Interviewer: The starting design is a nanobody against a flavin oxidoreductase from the Terrabacteria group.

The target sequence is: MDEAALDVRELRNCFGRFATGVTVVTCAHEQGKHGFTANSFTSVSLDPPLVLVSVDRRTRALPFLKDNHFTINMLKEEQRSVAMHFAGKPETNPPFEWEGTRVKNSLAYIECEPWAEYDGGDHVLIVGKVKKFDYHDGVPLGFYSGNFSKVEPL

The nanobody starts as: QVQLVESGGGMVQPGGSLRLSCAASGFTFSKYDMHWVRRAPGKGPEWVSTIKYDGSSTSYADSVEGRFTISRDNAKNTLYLQMNSLKPEDTALYYCAKDSGSVDIGSDAYWGQGTQVTVSS

Co-folded model of the target and the binder:
Amino acid sequence: MDEAALDVRELRNCFGRFATGVTVVTCAHEQGKHGFTANSFTSVSLDPPLVLVSVDRRTRALPFLKDNHFTINMLKEEQRSVAMHFAGKPETNPPFEWEGTRVKNSLAYIECEPWAEYDGGDHVLIVGKVKKFDYHDGVPLGFYSGNFSKVEPL
Amino acid sequence: QVQLVESGGGMVQPGGSLRLSCAASGFTFSKYDMHWVRRAPGKGPEWVSTIKYDGSSTSYADSVEGRFTISRDNAKNTLYLQMNSLKPEDTALYYCAKDSGSVDIGSDAYWGQGTQVTVSS
Repeated sequence: MDEAALDVRELRNCFGRFATGVTVVTCAHEQGKHGFTANSFTSVSLDPPLVLVSVDRRTRALPFLKDNHFTINMLKEEQRSVAMHFAGKPETNPPFEWEGTRVKNSLAYIECEPWAEYDGGDHVLIVGKVKKFDYHDGVPLGFYSGNFSKVEPL
Repeated sequence: QVQLVESGGGMVQPGGSLRLSCAASGFTFSKYDMHWVRRAPGKGPEWVSTIKYDGSSTSYADSVEGRFTISRDNAKNTLYLQMNSLKPEDTALYYCAKDSGSVDIGSDAYWGQGTQVTVSS
């Protein structure tokens, strides 16, 4: 018995009407560094200082986010190639440089320790406690309706 | 279970053409963006092309733009790559890849076994 089943493709299209910035979430472990592109970043709290990302349970980096410090790197408009690289579209020559576990020249970075995780269905809600951050002048990379976008002031 | 079977590879001379196919099963093909990825001998993977789930837009790596055309037939659950004006540097194992389908931008994809393309005189 099927109640009126949601069309998940249309639901994903509906979610796409909410414009976001773009991040790369990075972490390190004994065998190297990992990263994945995400637009699910949310600021949660100032006291304690908490942030959240929603992470697909199939993401290879997920086990490392639970036990290791991780960094949220907010991308600039000119870093679309970095976003594509970490979104499963790798280039032969990486379009970025590492700075420790950070993506060099990002718009902002937020270094986190793991705080909590919550069930989010096919995702896990990863909450991080902010340990260190910085930000810089620049134009953010946007994401809207499934496409990378410019962000301009009104 | 997801299965992706690539075919249509072979040997060609520079300037030649090939058409790759990828037969997909084990998922609702028409709901997922699809990719071509290649791996040249001794090199890491290189993204080649992407097509949206409904065929509404396509994108290409700079190295192949203007020479390669990605397409899909959702009625036949098949992905295609038309490769024209082939160069020796296009020699690689070519993989069909299913996008993760996550509500977010994600990095994970499922790959097939690949089909060999060799461009040499």

How does it sit?

Designer: Its CDR3 loop supplies the core. Binder Val103 rests against target Phe15 and His123, and binder Ile105 nestles among target Val22, Thr37, Asn39, Phe143 and Phe148. CDR1 and CDR2 meet target Arg9, while framework Pro45 and Trp47 meet target Pro90. Numbering is sequential along each chain, not an antibody scheme. Every structure and binding verdict here comes from computation, not measurement.

Interviewer: Binder Asp99 only grazes target Arg12. Is the aspartate 99 to tyrosine mutant predicted to bind worse than the start?

Designer: Yes, it is predicted to be worse, so the start remains the incumbent, our best design so far. No reliable pose emerges. The ring may be too bulky, or the lost charge may matter.

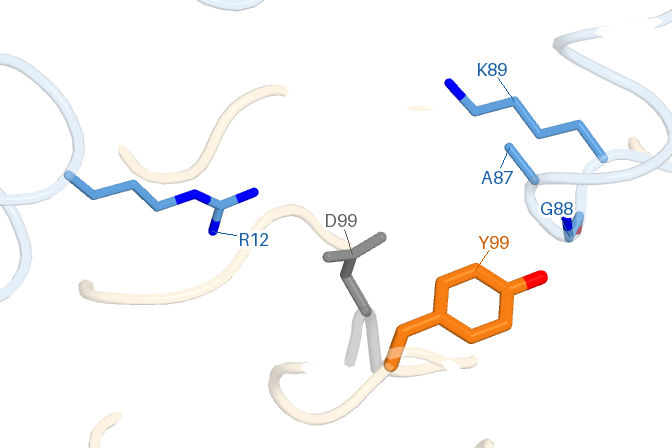
Aspartate 99 to tyrosine, overlaid on the earlier pose near target Arg12 and Lys89, with the old side chain gray, the new orange and target residues blue. Each close-up shows one of several predicted models, with close polar atoms joined by dashes; the text follows the consensus of the predictions, so the two can differ.

Interviewer: Binder Tyr53 lies against target Arg9 and hydrogen-bonds to Asn13, while binder Gly101 brushes target Arg12. What do tyrosine 53 to histidine and glycine 101 to lysine do together?

Designer: They greatly weaken predicted binding and leave the pose uncertain. Histidine may lose tyrosine's contacts, and lysine may repel the target's arginines, but I can't separate the two.

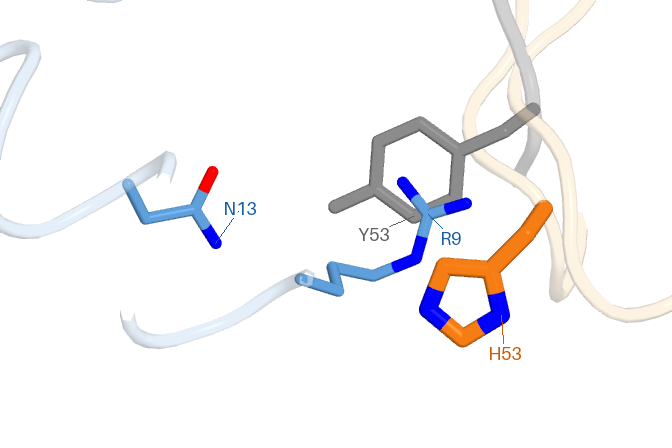
Tyrosine 53 to histidine, beside target Arg9 and Asn13.

Interviewer: Binder Asp104 lightly touches target Arg12, Asn39, Ser40, Ser54 and His123. Would aspartate 104 to tyrosine strengthen the modelled grip?

Designer: No, the predicted grip is far weaker. There is no dependable pose, but I suspect this enclosed spot cannot house a ring.

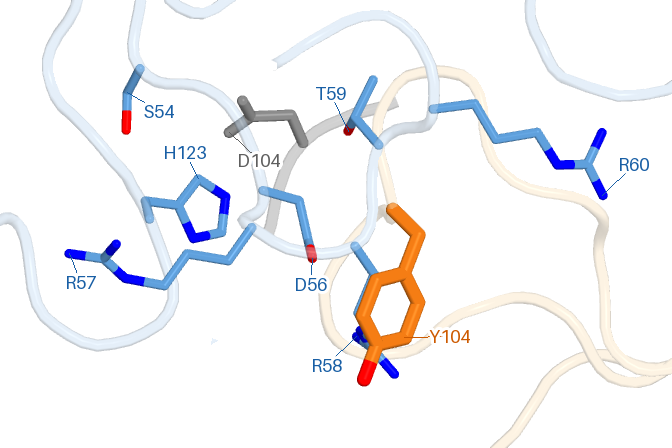
Aspartate 104 to tyrosine, overlaid on the earlier pose near target Ser54, Asp56 and His123.

Interviewer: Binder Asp108 skims target Arg58 and Arg60. Does aspartate 108 to isoleucine undermine what the incumbent does well?

Designer: No, it is predicted to build on it, and Ile108 is carried forward. It brushes target Ala87, Gly88 and Lys89. Binder Glu46, Gly101 and Asp104 gain contacts, while binder Ser100 loses its hydrogen bond to target Arg58. The benefit may come from the loop resettling, since isoleucine itself touches so little.

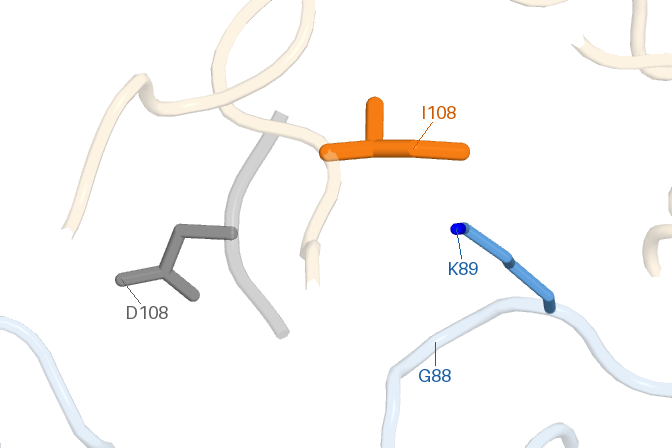
Aspartate 108 to isoleucine near target Gly88 and Lys89, with the old binder overlaid on the new pose.

Interviewer: Binder Asp104 now leans on and hydrogen-bonds to target His123, close to the like-charged target Asp56. Does aspartate 104 to lysine strengthen predicted binding?

Designer: No, computed binding gets much weaker, with no trustworthy pose. A positive charge might seem to suit target Asp56, but lysine is probably too long for the space.

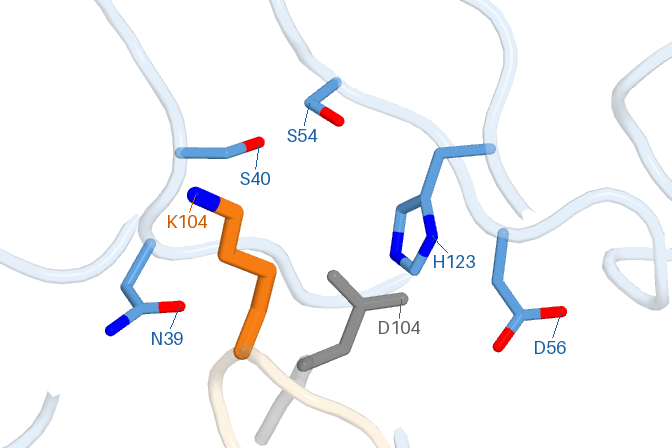
Aspartate 104 to lysine, among target Asn39, Ser40, Asp56 and His123.

Interviewer: Next to that same aspartate, binder Ser102 hydrogen-bonds to target Asp56 and, through backbone, Arg12. Is the mutant with serine 102 to threonine and aspartate 104 to asparagine predicted to bind worse than the incumbent?

Designer: No, the predictions are comparable, and the incumbent stays. Binder Thr102 keeps those bonds and adds one to target His123, while binder Asn104 only grazes target Arg12 and Asn39. Both substitutions may be tolerated, or their effects may cancel.

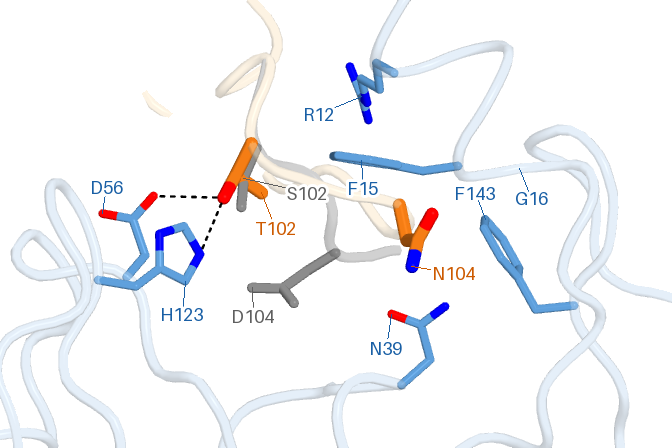
Serine 102 to threonine and aspartate 104 to asparagine near target Arg12, Asn39 and His123, with the old binder overlaid on the new pose.

Interviewer: Binder Tyr32 has no lasting target contact, whereas Tyr53 holds target Arg9 and Asn13. What do tyrosine 32 to proline and tyrosine 53 to glutamine do?

Designer: They weaken predicted binding sharply, and the pose is unresolved. Proline could distort CDR1, and glutamine removes the aromatic face against the arginine. Either could be responsible.

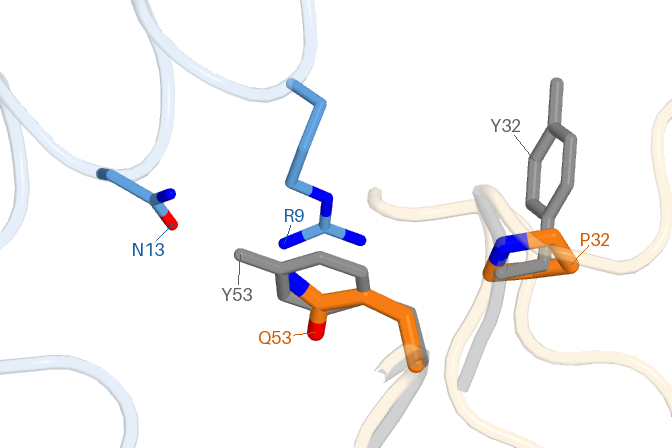
Tyrosine 32 to proline and tyrosine 53 to glutamine, overlaid on the earlier pose with target Arg9 and Asn13.

Interviewer: Binder Val103 sits against target Phe15 and His123. Would valine 103 to histidine tighten the modelled grip?

Designer: No, it weakens the predicted grip. Histidine touches the same residues, so the contacts don't explain the loss. A compact nonpolar side chain may simply fit better.

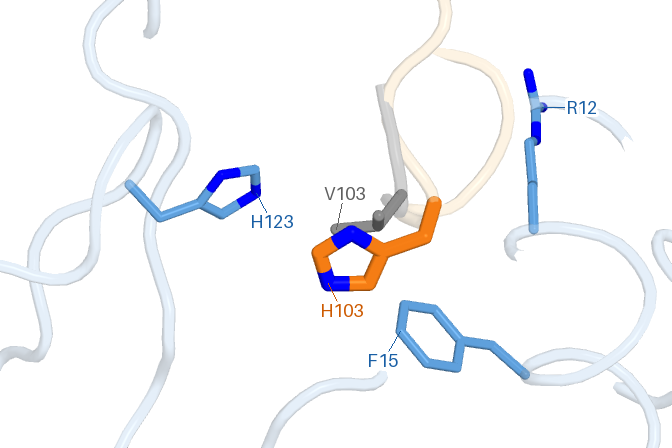
Valine 103 to histidine, beside target Phe15 and His123.

Interviewer: Binder Asp99 still only skims target Arg12. Does aspartate 99 to glutamate undermine the incumbent?

Designer: No, it improves predicted binding, and Glu99 is kept. It forms salt bridges with target Arg9 and Arg12. The extra methylene probably brings the same negative charge within reach of them.

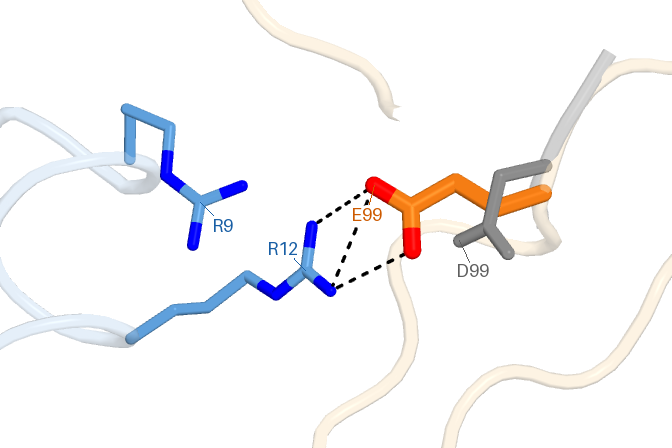
Aspartate 99 to glutamate, with target Arg9 and Arg12.

Interviewer: Binder Ser107 brushes target Ala87, and binder Ile108 now rests on target Lys89. Do serine 107 to isoleucine and isoleucine 108 to tyrosine strengthen predicted binding?

Designer: No, computed binding gets weaker. Binder Ile107 reaches target Phe143 and Phe148, and binder Tyr108 reaches target Met84 and Phe148. However, the pose shifts, and although other contacts form, binder Lys31 loses its salt bridge to target Asp7 and its packing on Arg9. The added bulk may displace a better arrangement.

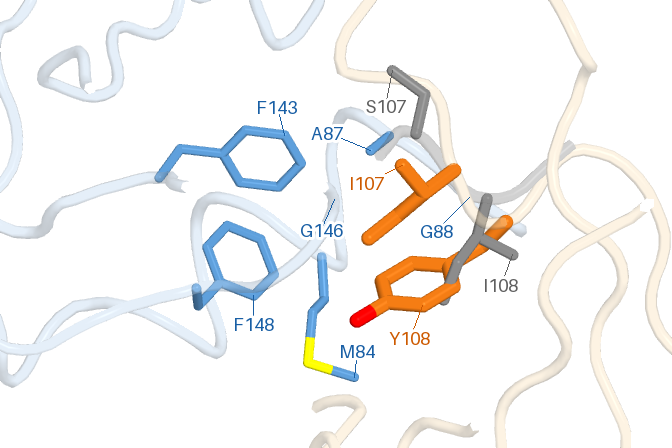
Serine 107 to isoleucine and isoleucine 108 to tyrosine near target Met84, Phe143 and Phe148, with the old binder overlaid on the new pose.

Interviewer: In the incumbent, Lys31 pairs with target Asp7 and contacts target Arg9, while binder Gly101 hardly reaches target Arg12. What do lysine 31 to tryptophan and glycine 101 to leucine do?

Designer: They strengthen predicted binding, and both are carried forward. Each covers target Val8 and Arg9, and the leucine also lies along target Arg12. Binder Glu99 trades its arginine partners for target Lys89. Arginine's carbon stem offers a packing surface, which may explain the gain, though neither substitution earns credit alone.

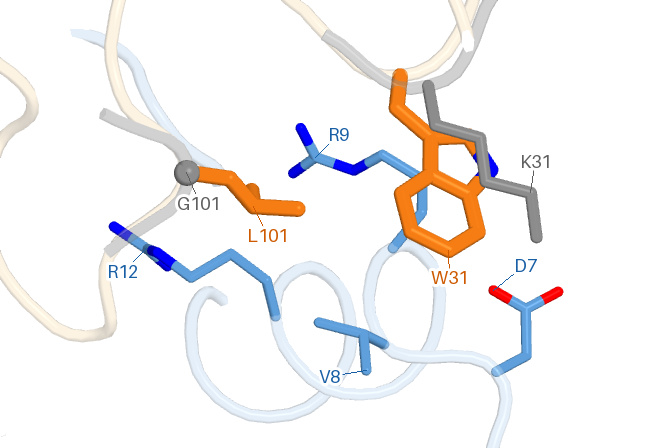
Lysine 31 to tryptophan and glycine 101 to leucine, with target Asp7, Val8, Arg9 and Arg12.

Interviewer: Binder Trp31 covers that patch, and binder Asp104 now touches target Ala38 and hydrogen-bonds to target Arg12, Asn39 and Ser40. Would tryptophan 31 to tyrosine with aspartate 104 to asparagine strengthen the modelled grip?

Designer: Yes, predicted binding strengthens, and this mutant becomes the incumbent. Binder Tyr31 keeps the packing and adds a hydrogen bond to target Asp7. Binder Asn104 bonds to the backbone of target Asn39, Ser40 and Ser54, plausibly because an amide both donates and accepts hydrogen bonds. Asparagine also appears in the earlier neutral pair, so its own share is uncertain.

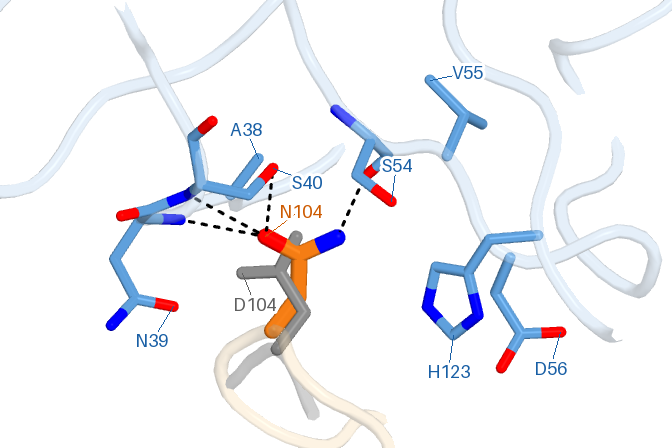
Aspartate 104 to asparagine, among target Ala38, Asn39, Ser40 and Ser54.

Interviewer: Binder Gly106 makes a backbone hydrogen bond to target Lys89. Does glycine 106 to tyrosine undermine what the incumbent does well?

Designer: Yes, it severely undermines predicted binding. Tyrosine loses that bond and merely grazes target Ala87, and packing on target Val8 and Pro90 disappears too. The loop probably needs glycine's small size or backbone freedom.

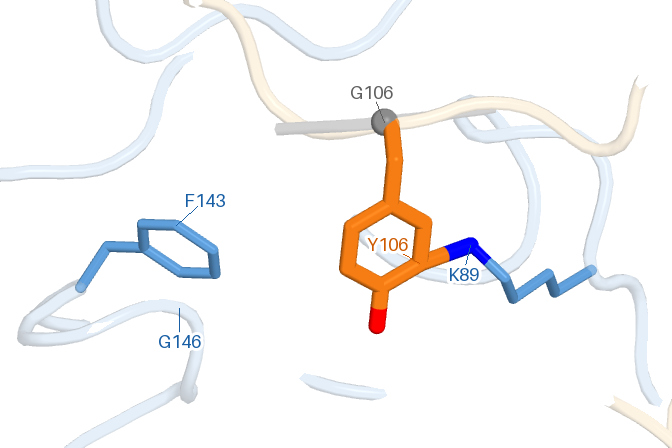
Glycine 106 to tyrosine, near target Lys89, Phe143 and Gly146.

Interviewer: Binder Ser100 skims target Arg58, and Gly106 has that bond to target Lys89. Do serine 100 to tyrosine and glycine 106 to aspartate strengthen predicted binding?

Designer: No, computed binding gets far weaker. Binder Tyr100 settles on target Arg58, but binder Asp106 makes only glancing contacts. Target Lys89 loses the backbone bond and its contacts with binder His35 and Glu99. Replacing glycine is again a plausible cause, though the tyrosine may contribute.

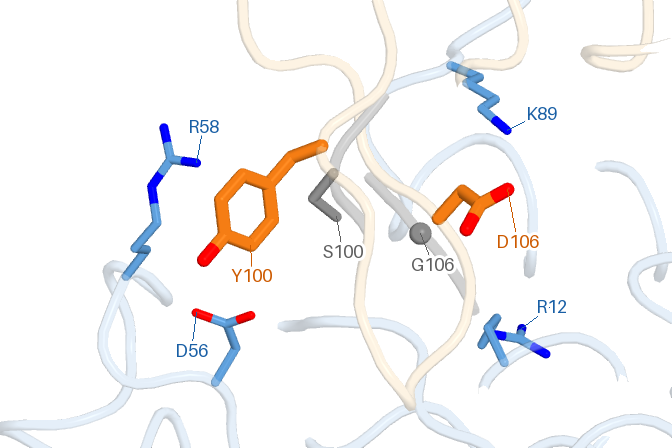
Serine 100 to tyrosine and glycine 106 to aspartate, near target Arg12, Arg58 and Lys89.

Interviewer: Binder Tyr53 still holds target Arg9 and Asn13. Is the tyrosine 53 to arginine mutant expected to bind worse than the incumbent?

Designer: Yes, it is predicted to be far worse. The arginine still lies against target Arg9, but that puts like charges together, and the bond to target Asn13 is gone. Binder Tyr31 also loses target Asp7 and Val8. Repulsion and lost contacts likely both count.

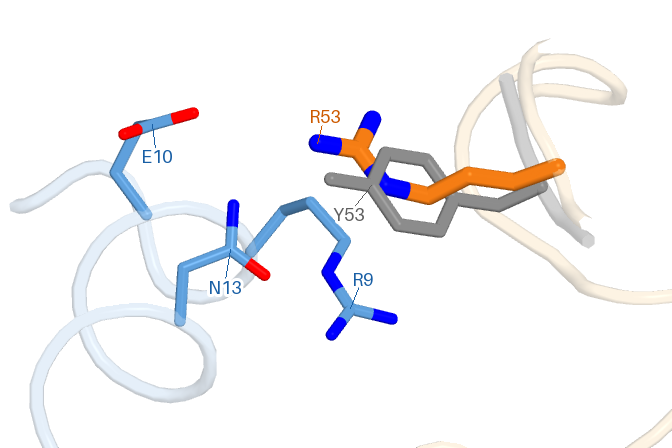
Tyrosine 53 to arginine, beside target Arg9, Glu10 and Asn13.

Interviewer: Binder Leu101 covers target Val8, Arg9 and Arg12, and binder Val103 meets target Phe15 and His123. What do leucine 101 to glycine and valine 103 to tyrosine do?

Designer: They weaken predicted binding greatly. Glycine only brushes target Arg12. Tyrosine keeps valine's partners, but binder Ser102 loses its bond to target His123, and binder Asn104 comes off target Ala38. I infer lost packing at one position and crowding at the other.

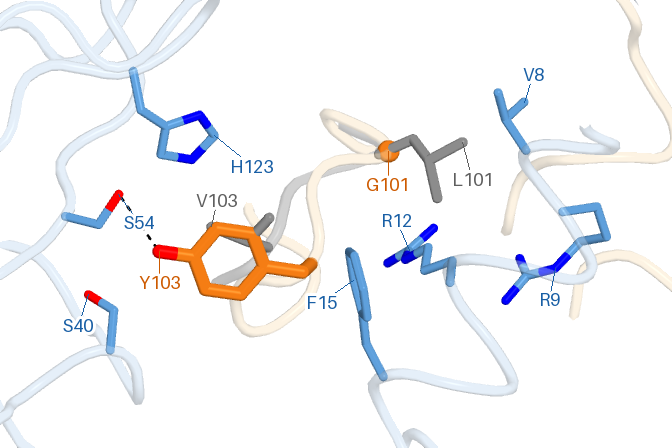
Leucine 101 to glycine and valine 103 to tyrosine, with target Arg9, Arg12, Phe15 and His123.

Interviewer: From those same incumbent contacts, would leucine 101 to phenylalanine with valine 103 to alanine strengthen the modelled grip?

Designer: No, the predicted grip is much weaker. Phenylalanine retains leucine's partners, but alanine loses target Phe15 and scarcely reaches target Asn39 and His123. Binder Asn104 also loses contacts with target Ala38 and Asn39. Alanine probably underfills the site, although the pair doesn't isolate it.

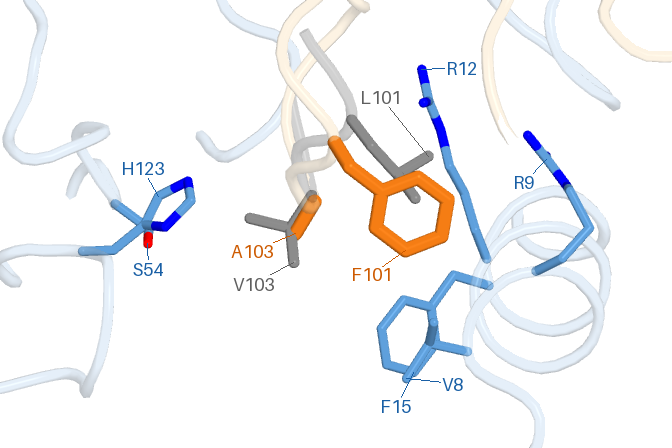
Leucine 101 to phenylalanine and valine 103 to alanine, with target Arg9, Arg12, Phe15 and His123.

Interviewer: Which design comes out best overall?

Designer: It carries lysine 31 to tyrosine, aspartate 99 to glutamate, glycine 101 to leucine, aspartate 104 to asparagine and aspartate 108 to isoleucine. It is predicted to bind far better than the start, with a confidently modelled interface.

Its sequence is: QVQLVESGGGMVQPGGSLRLSCAASGFTFSYYDMHWVRRAPGKGPEWVSTIKYDGSSTSYADSVEGRFTISRDNAKNTLYLQMNSLKPEDTALYYCAKESLSVNIGSIAYWGQGTQVTVSS

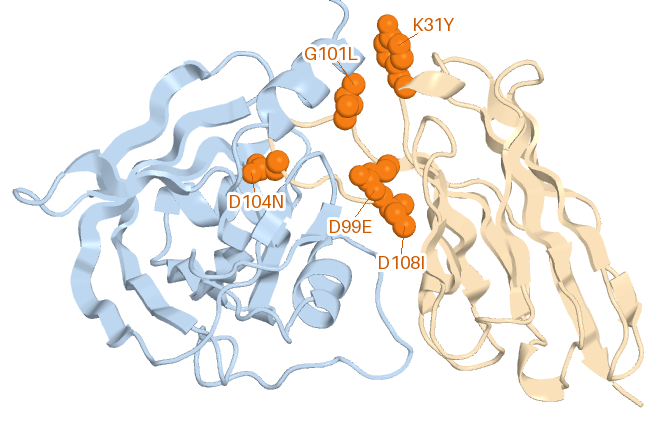
The whole final complex, with the target pale blue, the binder pale orange and side chains that differ from the start as orange spheres.

Interviewer: What does this target want from a binder?

Designer: The predictions favor a closely fitted CDR3. That means a compact valine at binder position 103 against target Phe15 and His123, a short polar residue at 104 bonding to the target backbone, and glycine at 106. Binder Ile105 fills a largely nonpolar patch, though no mutant tests it.

Around target Val8, Arg9 and Arg12, they favor aromatic and nonpolar cover from binder Tyr31, Tyr53 and Leu101. Binder Glu99 has the reach to pair with a positive charge, while binder Ile108 and framework Trp47 lie along the target loop around Lys89.

They disfavor long or bulky residues at binder position 104, rings at 99 or 103, arginine at 53 and replacing Gly106. Paired substitutions also caution against shrinking Val103 or enlarging 107 and 108 together, since new contacts can come at the expense of existing ones.